The target is a zinc finger CGNR domain-containing protein from an unclassified Chloroflexota bacterium, and the sequence shown may cover just one domain. The binder is an 87-residue miniprotein.

Target sequence: MRNSAPAPDHGLEFVAGALALDFTNTVGGTHTEPTHDHIRGFDDLVRFLLLARNVSEADARRLITRAQRQPAEARKVVERAVALREAIWRVFSAVANDETPTAEDVALLRKEALRAASRAELAVAGGHGQWIWRVGEDLEYPVGALARSAVELLTTAEELSRLRECASETCQWLFLDRSKSRTRRWCDMRDCGNRAKARRFYERTTRAKRRGSSRRRPRGSAPRRRSSGRC

Starting binder: MTLEEIAEEFELDEEEKEALRIFRKILRKLRQGKFKNLSFREEAELRAAASVFGIASANALYNLNRLAARPDMTEEEQLREFIRIIR

The two are predicted to dock like this:
Amino acid sequence: MRNSAPAPDHGLEFVAGALALDFTNTVGGTHTEPTHDHIRGFDDLVRFLLLARNVSEADARRLITRAQRQPAEARKVVERAVALREAIWRVFSAVANDETPTAEDVALLRKEALRAASRAELAVAGGHGQWIWRVGEDLEYPVGALARSAVELLTTAEELSRLRECASETCQWLFLDRSKSRTRRWCDMRDCGNRAKARRFYERTTRAKRRGSSRRRPRGSAPRRRSSGRC
Amino acid sequence: MTLEEIAEEFELDEEEKEALRIFRKILRKLRQGKFKNLSFREEAELRAAASVFGIASANALYNLNRLAARPDMTEEEQLREFIRIIR
């Protein structure tokens, strides 16, 4: 059996087109002004990878069980994963905006990717060698998988040319634009384009009687259950 | 045959057709739920195939995995959608 749907995500949406980018989109609000974080512990990190279909259900269960036996190590892994997530976002956001990322952030990506490579095992079977990663037995697999995804994307120029940051000031999500025209400006999650246009029109037409930081709940929208709840 | 139809639809050259065959092999493994580990040979083949299309191999695997989990799609539909995505 191969097609079990993952459990419904916890407000996560997988719209970026790359694992590392979907990982950066686990921050609610924006990265500069976050309102919540979908990655609060090791179980959440494993669930992200399960929903992303990066790990099997069996390996996810093994990872969670192992983390319960090694809670301090699991917490350290989560801290590394969150730091990596923010470095990935800063690097790719800089690239998307034709800016140079900081050397510190690039070094963190390199460090985690090299650490991941050192943990693979070389096995020889059936007349050839294989690199094997013990996914369910290695608490560091999640951070390693994410670092490898980020570095490989960063070093693949044709894919990187599709990288965009959502034009909505309240989003900052990253995605790969696979539209025909290559002119996609919004992540398309939760109507970010429509909200940005509506906000500008409203502010222009009402002349800011309540401009500024006025907080208004959207009127008439039904809440939707979505991966992120933001964009 | 579906591979030839996909190749014709997207006007794939011979190198891209070979990459398509590799993607189908990987996709079949993913559909069977045997994705615990790709062998080194399979990883190398995926990297080469992904390079033909200018996509990172980790990203190619990511997209194939997500498509393989679609119960509403046949293998051929999943493979066609994959090529559409990565072009």

The site on the target includes Phe14 to Asp22, Leu51 to Ser56, a strand carrying Gln130 and Trp131, a helical region from Arg148 to Arg162, and nearby Arg178. All structures and binding effects here are computed, and none has been measured. Each mutant is made from and compared with the current lead, initially the starting binder.

## Mutant 1

What does Lys36→Pro do in a binder loop?

Predicted binding is stronger, and this mutant becomes the current lead. Lys36 only grazes the target's Asp59 and Val135, and proline makes no lasting contact, but the binder's Phe35 now rests against target Asn54. Proline restricts the backbone, so it may help by shaping the loop.

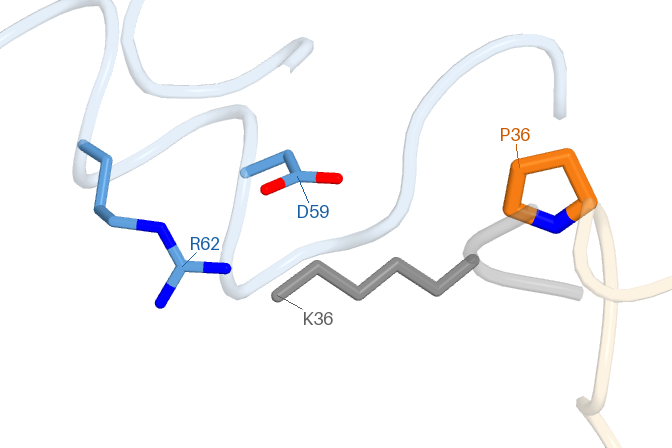
Lys36→Pro near target Asp59 and Arg62, with the old side chain gray, the new one orange and target residues blue. Each close-up shows one of several predicted models, with close polar atoms joined by dashes; some don't hold up in repeat predictions, and the text doesn't count them.

## Mutant 2

How does Leu30→Tyr fare in the binder's second helix?

Predicted binding is about the same, so Leu30 stays. Both side chains merely brush target Arg53, suggesting that the position is too peripheral for a ring and hydroxyl to add much.

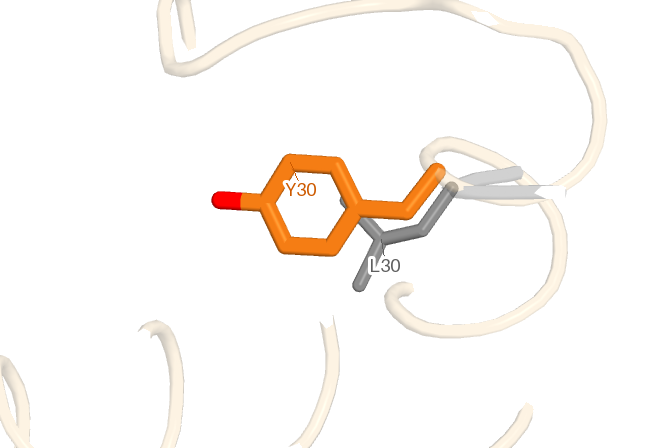
Leu30→Tyr, with no target residue close enough to be drawn.

## Mutant 3

What follows from Arg87→Glu, a charge reversal at the binder's C-terminus?

Little changes in predicted binding, and Arg87 is kept. Either residue hydrogen-bonds to target Arg162 through its backbone, which probably explains why the side chain's charge matters so little.

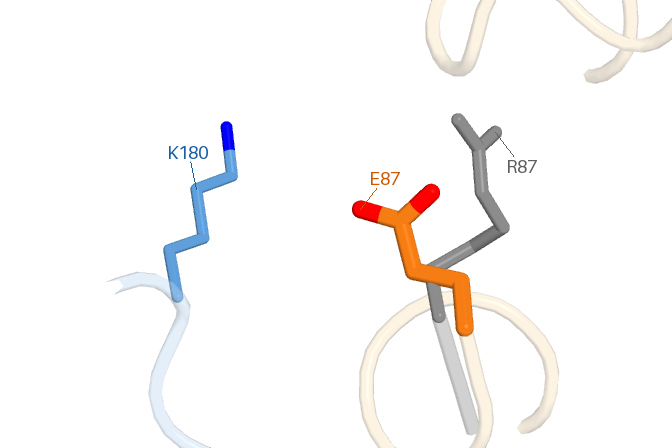
Arg87→Glu beside target Lys180.

## Mutant 4

What is the effect of Ile86→Leu in the binder's fifth helix?

The mutant is predicted to bind about as well as the current lead and is not adopted. Isoleucine skims the target's Arg162 and Arg178, while leucine forms a backbone hydrogen bond to Arg162. Rearranging a hydrocarbon side chain seems to offer these charged neighbors little.

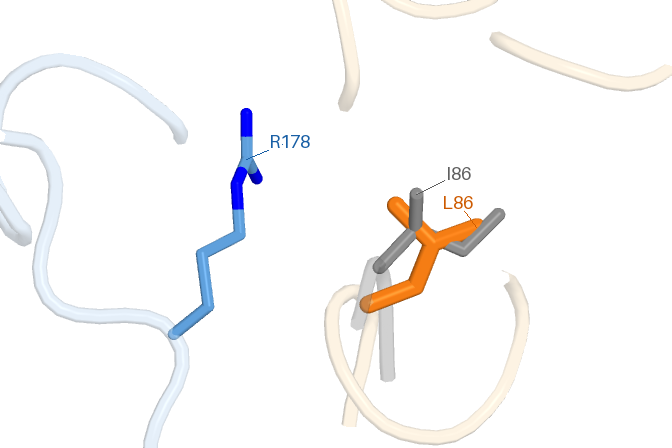
Ile86→Leu next to target Arg178.

## Mutant 5

What happens with Ser57→Asp/Tyr62→Arg, both in the binder's fourth helix?

Predicted binding is much weaker, and the pair is dropped. The mutant cannot be placed reliably on the target. In the current lead, Ser57 hydrogen-bonds to target Glu152, while Tyr62 lies against Gly17, Ala18 and Leu19 and hydrogen-bonds to Asp22. Aspartate could repel Glu152, and arginine may fit the ring's nonpolar surroundings poorly, but the two effects cannot be separated here.

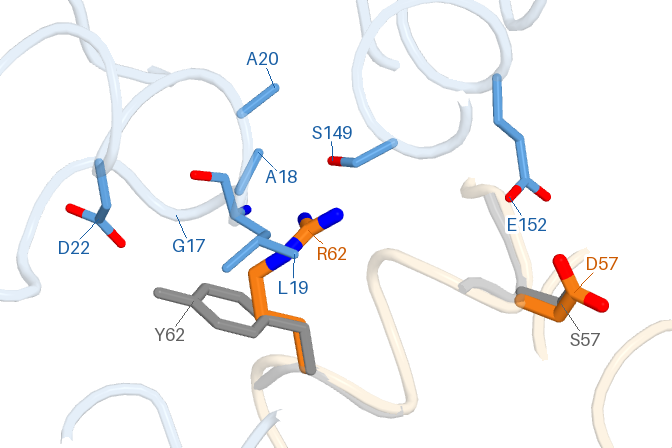
Ser57→Asp/Tyr62→Arg laid onto the earlier design's pose, with target Gly17 to Ala20, Asp22, Ser149 and Glu152.

## Mutant 6

How does Asn59→Asp, also in the fourth helix, compare?

It weakens predicted binding, so Asn59 remains. Asparagine hydrogen-bonds to the target's Gly17 backbone and to Glu159. Aspartate still touches Ala18 and Glu159 and gains a salt bridge to Arg178, but it loses those hydrogen bonds and puts negative charge beside Glu159. The salt bridge apparently cannot make up for that repulsion and the missing amide donor.

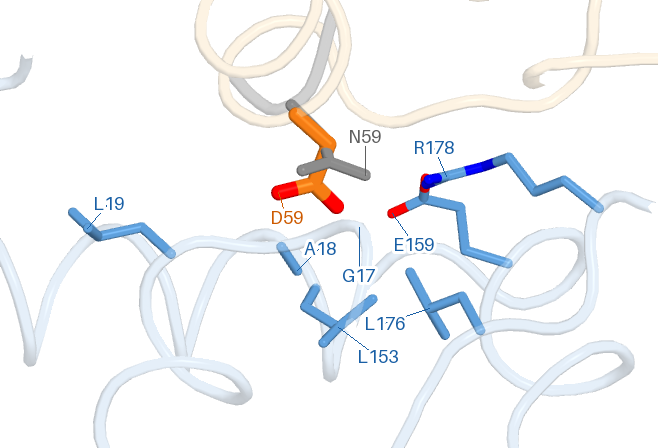
Asn59→Asp among target Gly17, Ala18, Glu159 and Arg178.

## Mutant 7

What does Ala69→Pro do farther along that helix?

Predicted binding holds roughly level, and Ala69 stays. Proline leans on target Arg53 as alanine does, although the binder's Phe35 loses its contact with Asn54. Proline often disrupts helices, but this position appears to tolerate it.

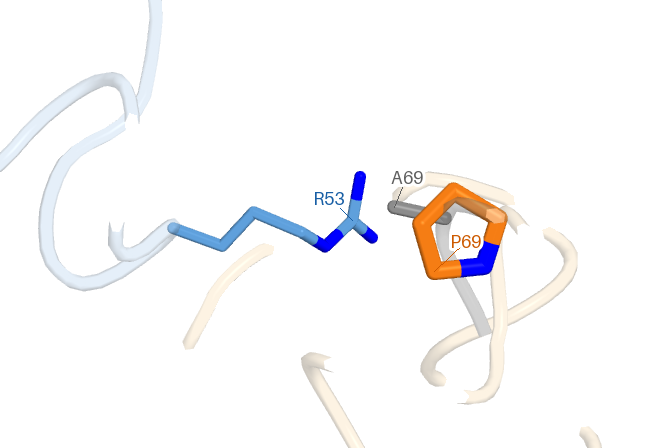
Ala69→Pro beside target Arg53.

## Mutant 8

What comes of Asn65→Tyr in the fourth helix?

Binding is predicted to be far weaker, and the current lead stands. Asn65 nestles against target Arg53, hydrogen-bonding to its backbone and side chain. The tyrosine mutant has no dependable modelled position, plausibly because a long ring cannot reproduce the compact amide's bonding geometry.

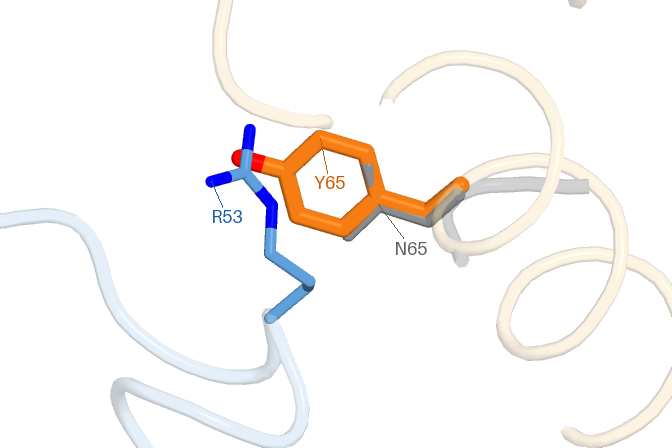
Asn65→Tyr with target Arg53.

## Mutant 9

How does Ala58→Thr fare early in the fourth helix?

Predicted binding is stronger, making this the current lead. Alanine has only glancing contact with target Glu152. Threonine sits against it and hydrogen-bonds through both backbone and side chain. A small residue with a hydroxyl donor seems well matched to this carboxylate.

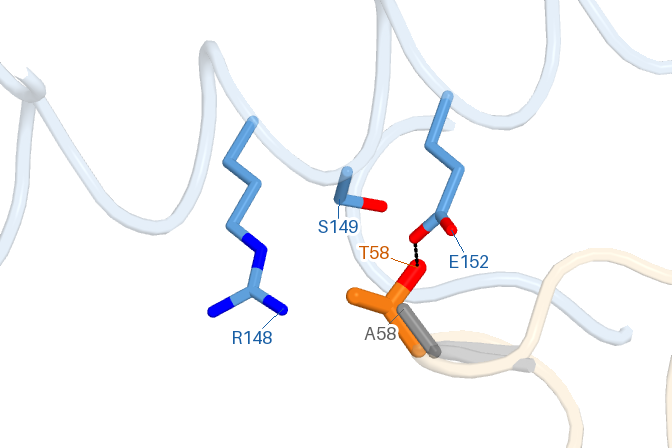
Ala58→Thr near target Arg148, Ser149 and Glu152.

## Mutant 10

What results from Ala56→Tyr/Arg66→Tyr, in a binder loop and the fourth helix respectively?

Predicted binding is much weaker, and neither substitution is kept. Ala56 fits against target Glu152 and bonds to Glu159 through its backbone, while Arg66 contacts Phe14 and hydrogen-bonds to the Leu51 backbone. The mutant yields no trustworthy arrangement. Either ring might crowd the interface, and this pair cannot show which.

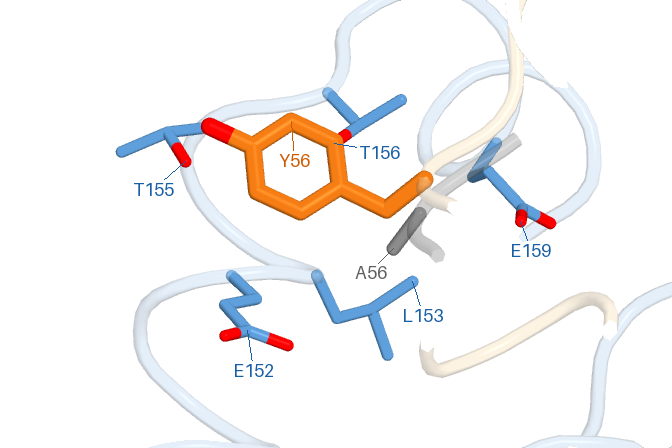
The Ala56→Tyr substitution with target Glu152, Leu153, Thr155, Thr156 and Glu159.

## Mutant 11

What about Phe40→Asn/Ile86→Tyr, in the binder's third and fifth helices?

Stronger binding is predicted, and both substitutions enter the current lead. Phe40 only skims target Gly129 and Gln130, whereas asparagine settles against Gln130 and hydrogen-bonds to the Trp131 backbone. Ile86 grazes Arg178, whereas tyrosine lies against Glu159 and hydrogen-bonds to it.

Elsewhere, the binder's Asn63 gains a hydrogen bond to Arg178 and Asn65 adds bonding to Arg53, while the backbone bonds from Ile85 to Arg178 and Arg87 to Arg162 disappear. Both new side chains find polar partners, so either or both may contribute.

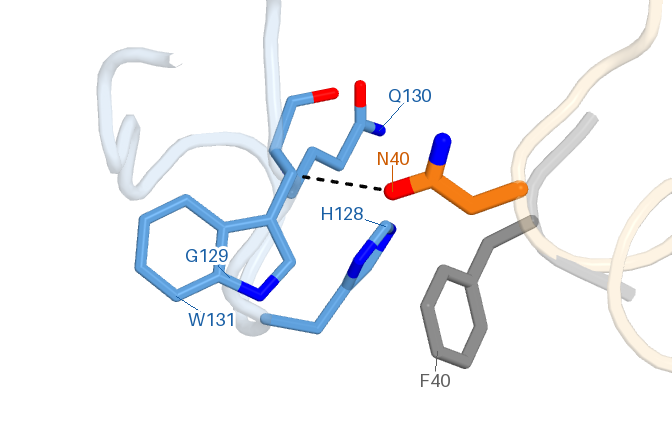
The Phe40→Asn substitution beside target His128, Gly129, Gln130 and Trp131.

## Mutant 12

What does Asn65→Trp do in the fourth helix?

The prediction is for far weaker binding, so Asn65 stays. No reliable complex emerges. Like tyrosine, the bulky indole probably cannot replace asparagine's close hydrogen bonding with target Arg53.

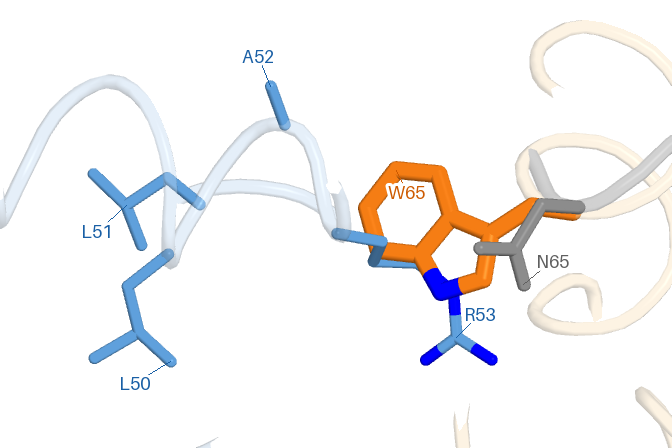
Asn65→Trp laid onto the earlier design's pose, with target Leu50, Leu51, Ala52 and Arg53.

## Mutant 13

How does the smaller Asn65→Ser compare?

Predicted binding is much weaker, and serine is rejected. Its backbone still bonds to target Arg53, but asparagine's other hydrogen bonds and close packing are gone, despite a new contact between binder Ala56 and target Thr156. Bulk alone therefore cannot explain this position: it seems to need the amide's reach and its ability to both donate and accept hydrogen bonds.

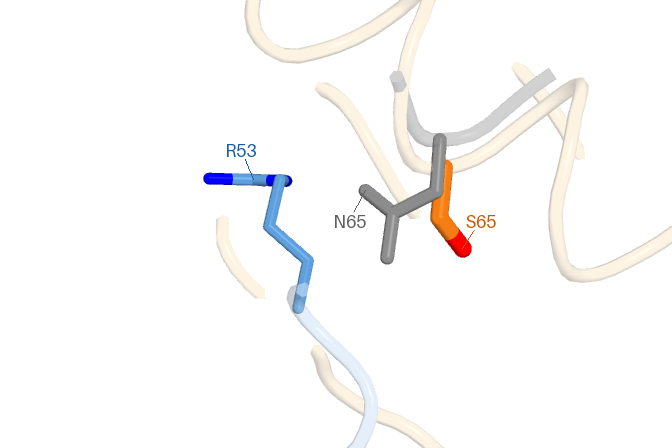
Asn65→Ser next to target Arg53.

## Mutant 14

What happens when Tyr62→Phe removes a hydroxyl from the fourth helix?

Predicted binding becomes far weaker, and Tyr62 is retained. Tyrosine rests on the target's Gly17, Ala18, Leu19 and Ala52 and hydrogen-bonds to Asp22. Phenylalanine preserves the ring, yet the mutant's placement is uncertain. This points to the hydroxyl's bond with Asp22 as an anchor.

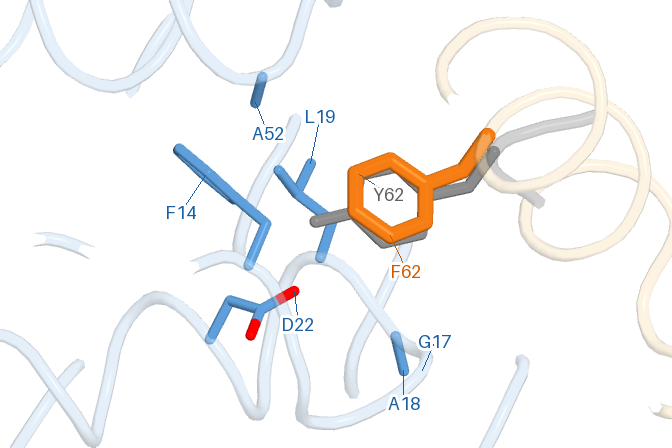
Tyr62→Phe amid target Phe14, Gly17, Ala18, Leu19, Asp22 and Ala52.

## Mutant 15

How does Asn40→Ile/Tyr86→Met fare in the third and fifth helices?

This pair is predicted to bind more weakly and is set aside. Isoleucine covers target Gly129, Gln130 and Trp131 but lacks asparagine's hydrogen bond. Methionine contacts Arg178, giving up tyrosine's bond to Glu159. The binder also loses hydrogen bonds from Asn63 to Arg178 and Asn65 to Arg53, and its Arg47 approaches the like-charged Arg148, although Arg87 regains its backbone bond to Arg162. Nonpolar contact seems a poor trade here, though neither substitution can be singled out.

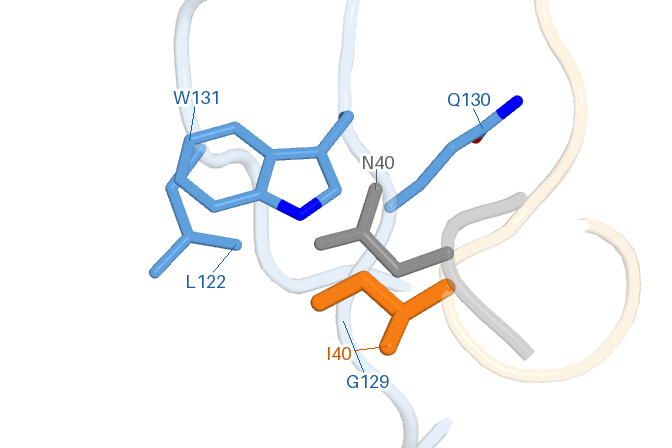
The Asn40→Ile substitution, with the old binder laid onto the new pose, near target Leu122, Gly129, Gln130 and Trp131.

## Mutant 16

What does Ala56→Gln do in the loop before the fourth helix?

Much weaker binding is predicted, leaving the current lead unchanged. Alanine tucks against target Glu152 while its backbone bonds to Glu159. With glutamine, the binder finds no convincing position. Together with the mutant carrying tyrosine here, this suggests there is little room for a larger side chain.

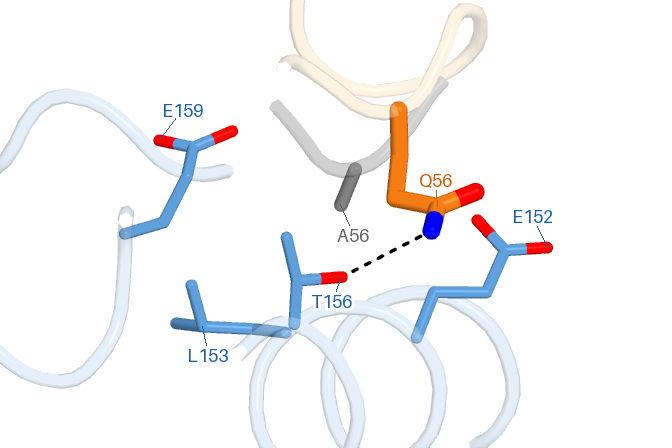
Ala56→Gln among target Glu152, Leu153, Thr156 and Glu159.

## Mutant 17

What follows from Tyr62→Ile/Arg66→Phe in the fourth helix?

Predicted binding is far weaker, and both are discarded. The modelled complex is unreliable. Isoleucine cannot make tyrosine's bond to target Asp22, nor can phenylalanine make arginine's bond to the Leu51 backbone. Since Tyr62→Phe alone is so costly, position 62 could account for the result, leaving the effect of Phe66 unknown.

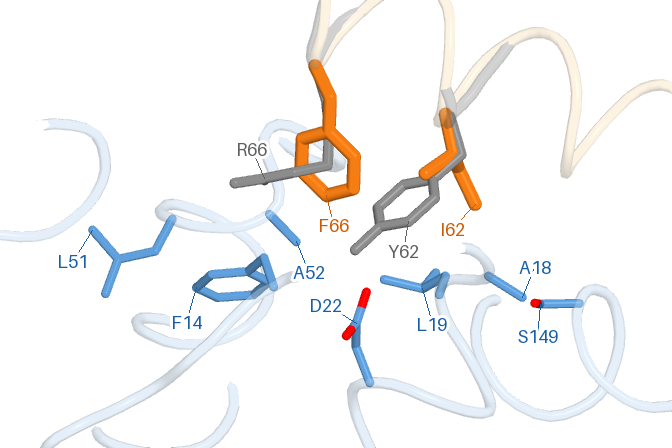
Tyr62→Ile/Arg66→Phe laid onto the earlier design's pose, with target Phe14, Ala18, Leu19, Asp22, Leu51 and Ala52.

## Mutant 18

How does Arg66→Met compare in the same helix?

Predicted binding is essentially unchanged, and Arg66 stays. Methionine loses the hydrogen bond to the target's Leu51 backbone but keeps contact with Phe14 and adds contact with Arg53. A long, flexible side chain appears sufficient, even without charge.

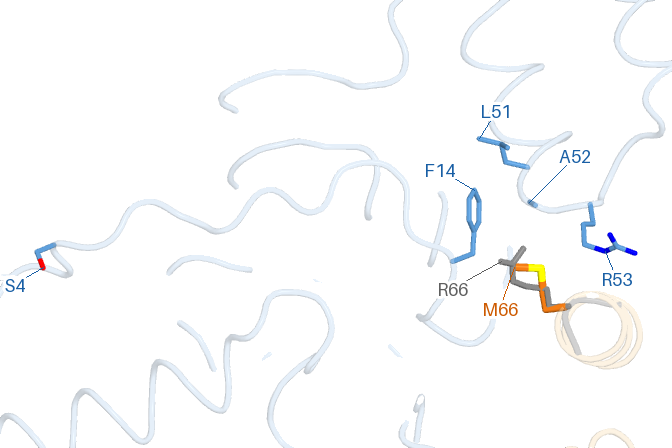
Arg66→Met near target Phe14, Leu51, Ala52 and Arg53.

## What the target wants

The best design overall is mutant 11, which carries Lys36→Pro/Phe40→Asn/Ala58→Thr/Ile86→Tyr and is predicted to bind much more strongly than the starting binder, with a confidently modelled interface.

Final binder: MTLEEIAEEFELDEEEKEALRIFRKILRKLRQGKFPNLSNREEAELRAAASVFGIASTNALYNLNRLAARPDMTEEEQLREFIRIYR

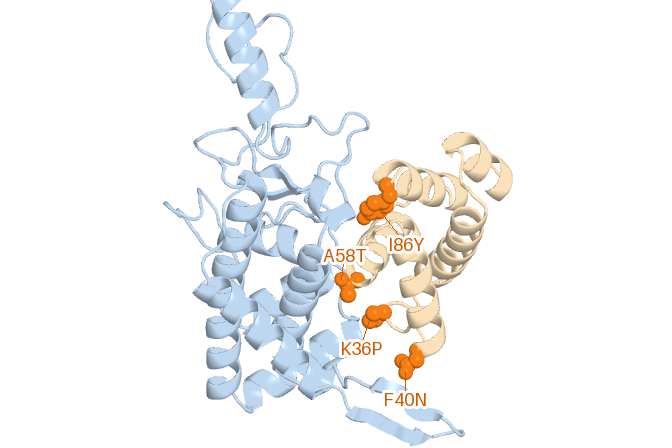
The final complex, with the target pale blue, the binder pale orange and side chains that differ from the start as orange spheres.

The predictions favor an interface carried by the binder's fourth helix and the loop before it. Tyr62 supplies a ring for the target's Gly17 to Leu19 and a hydroxyl for Asp22, and Asn65 supplies an amide for Arg53. Facing the acidic Glu152 and Glu159, the favored arrangement is a small Ala56 followed by neutral hydrogen-bond donors: Ser57, Thr58 and Asn59.

Around this core, the predictions favor proline at binder position 36 and, as a pair, Asn40 against the target's Trp131 backbone and Tyr86 against Glu159. Position 66 accepts arginine or methionine beside Phe14, and positions 30, 69 and 87 tolerate the substitutions tried.

The changes to avoid, by these predictions, are enlarging Ala56, putting negative charge at position 59, removing the Tyr62 hydroxyl, swapping Asn65 for a ring or serine, and making positions 40 and 86 both nonpolar.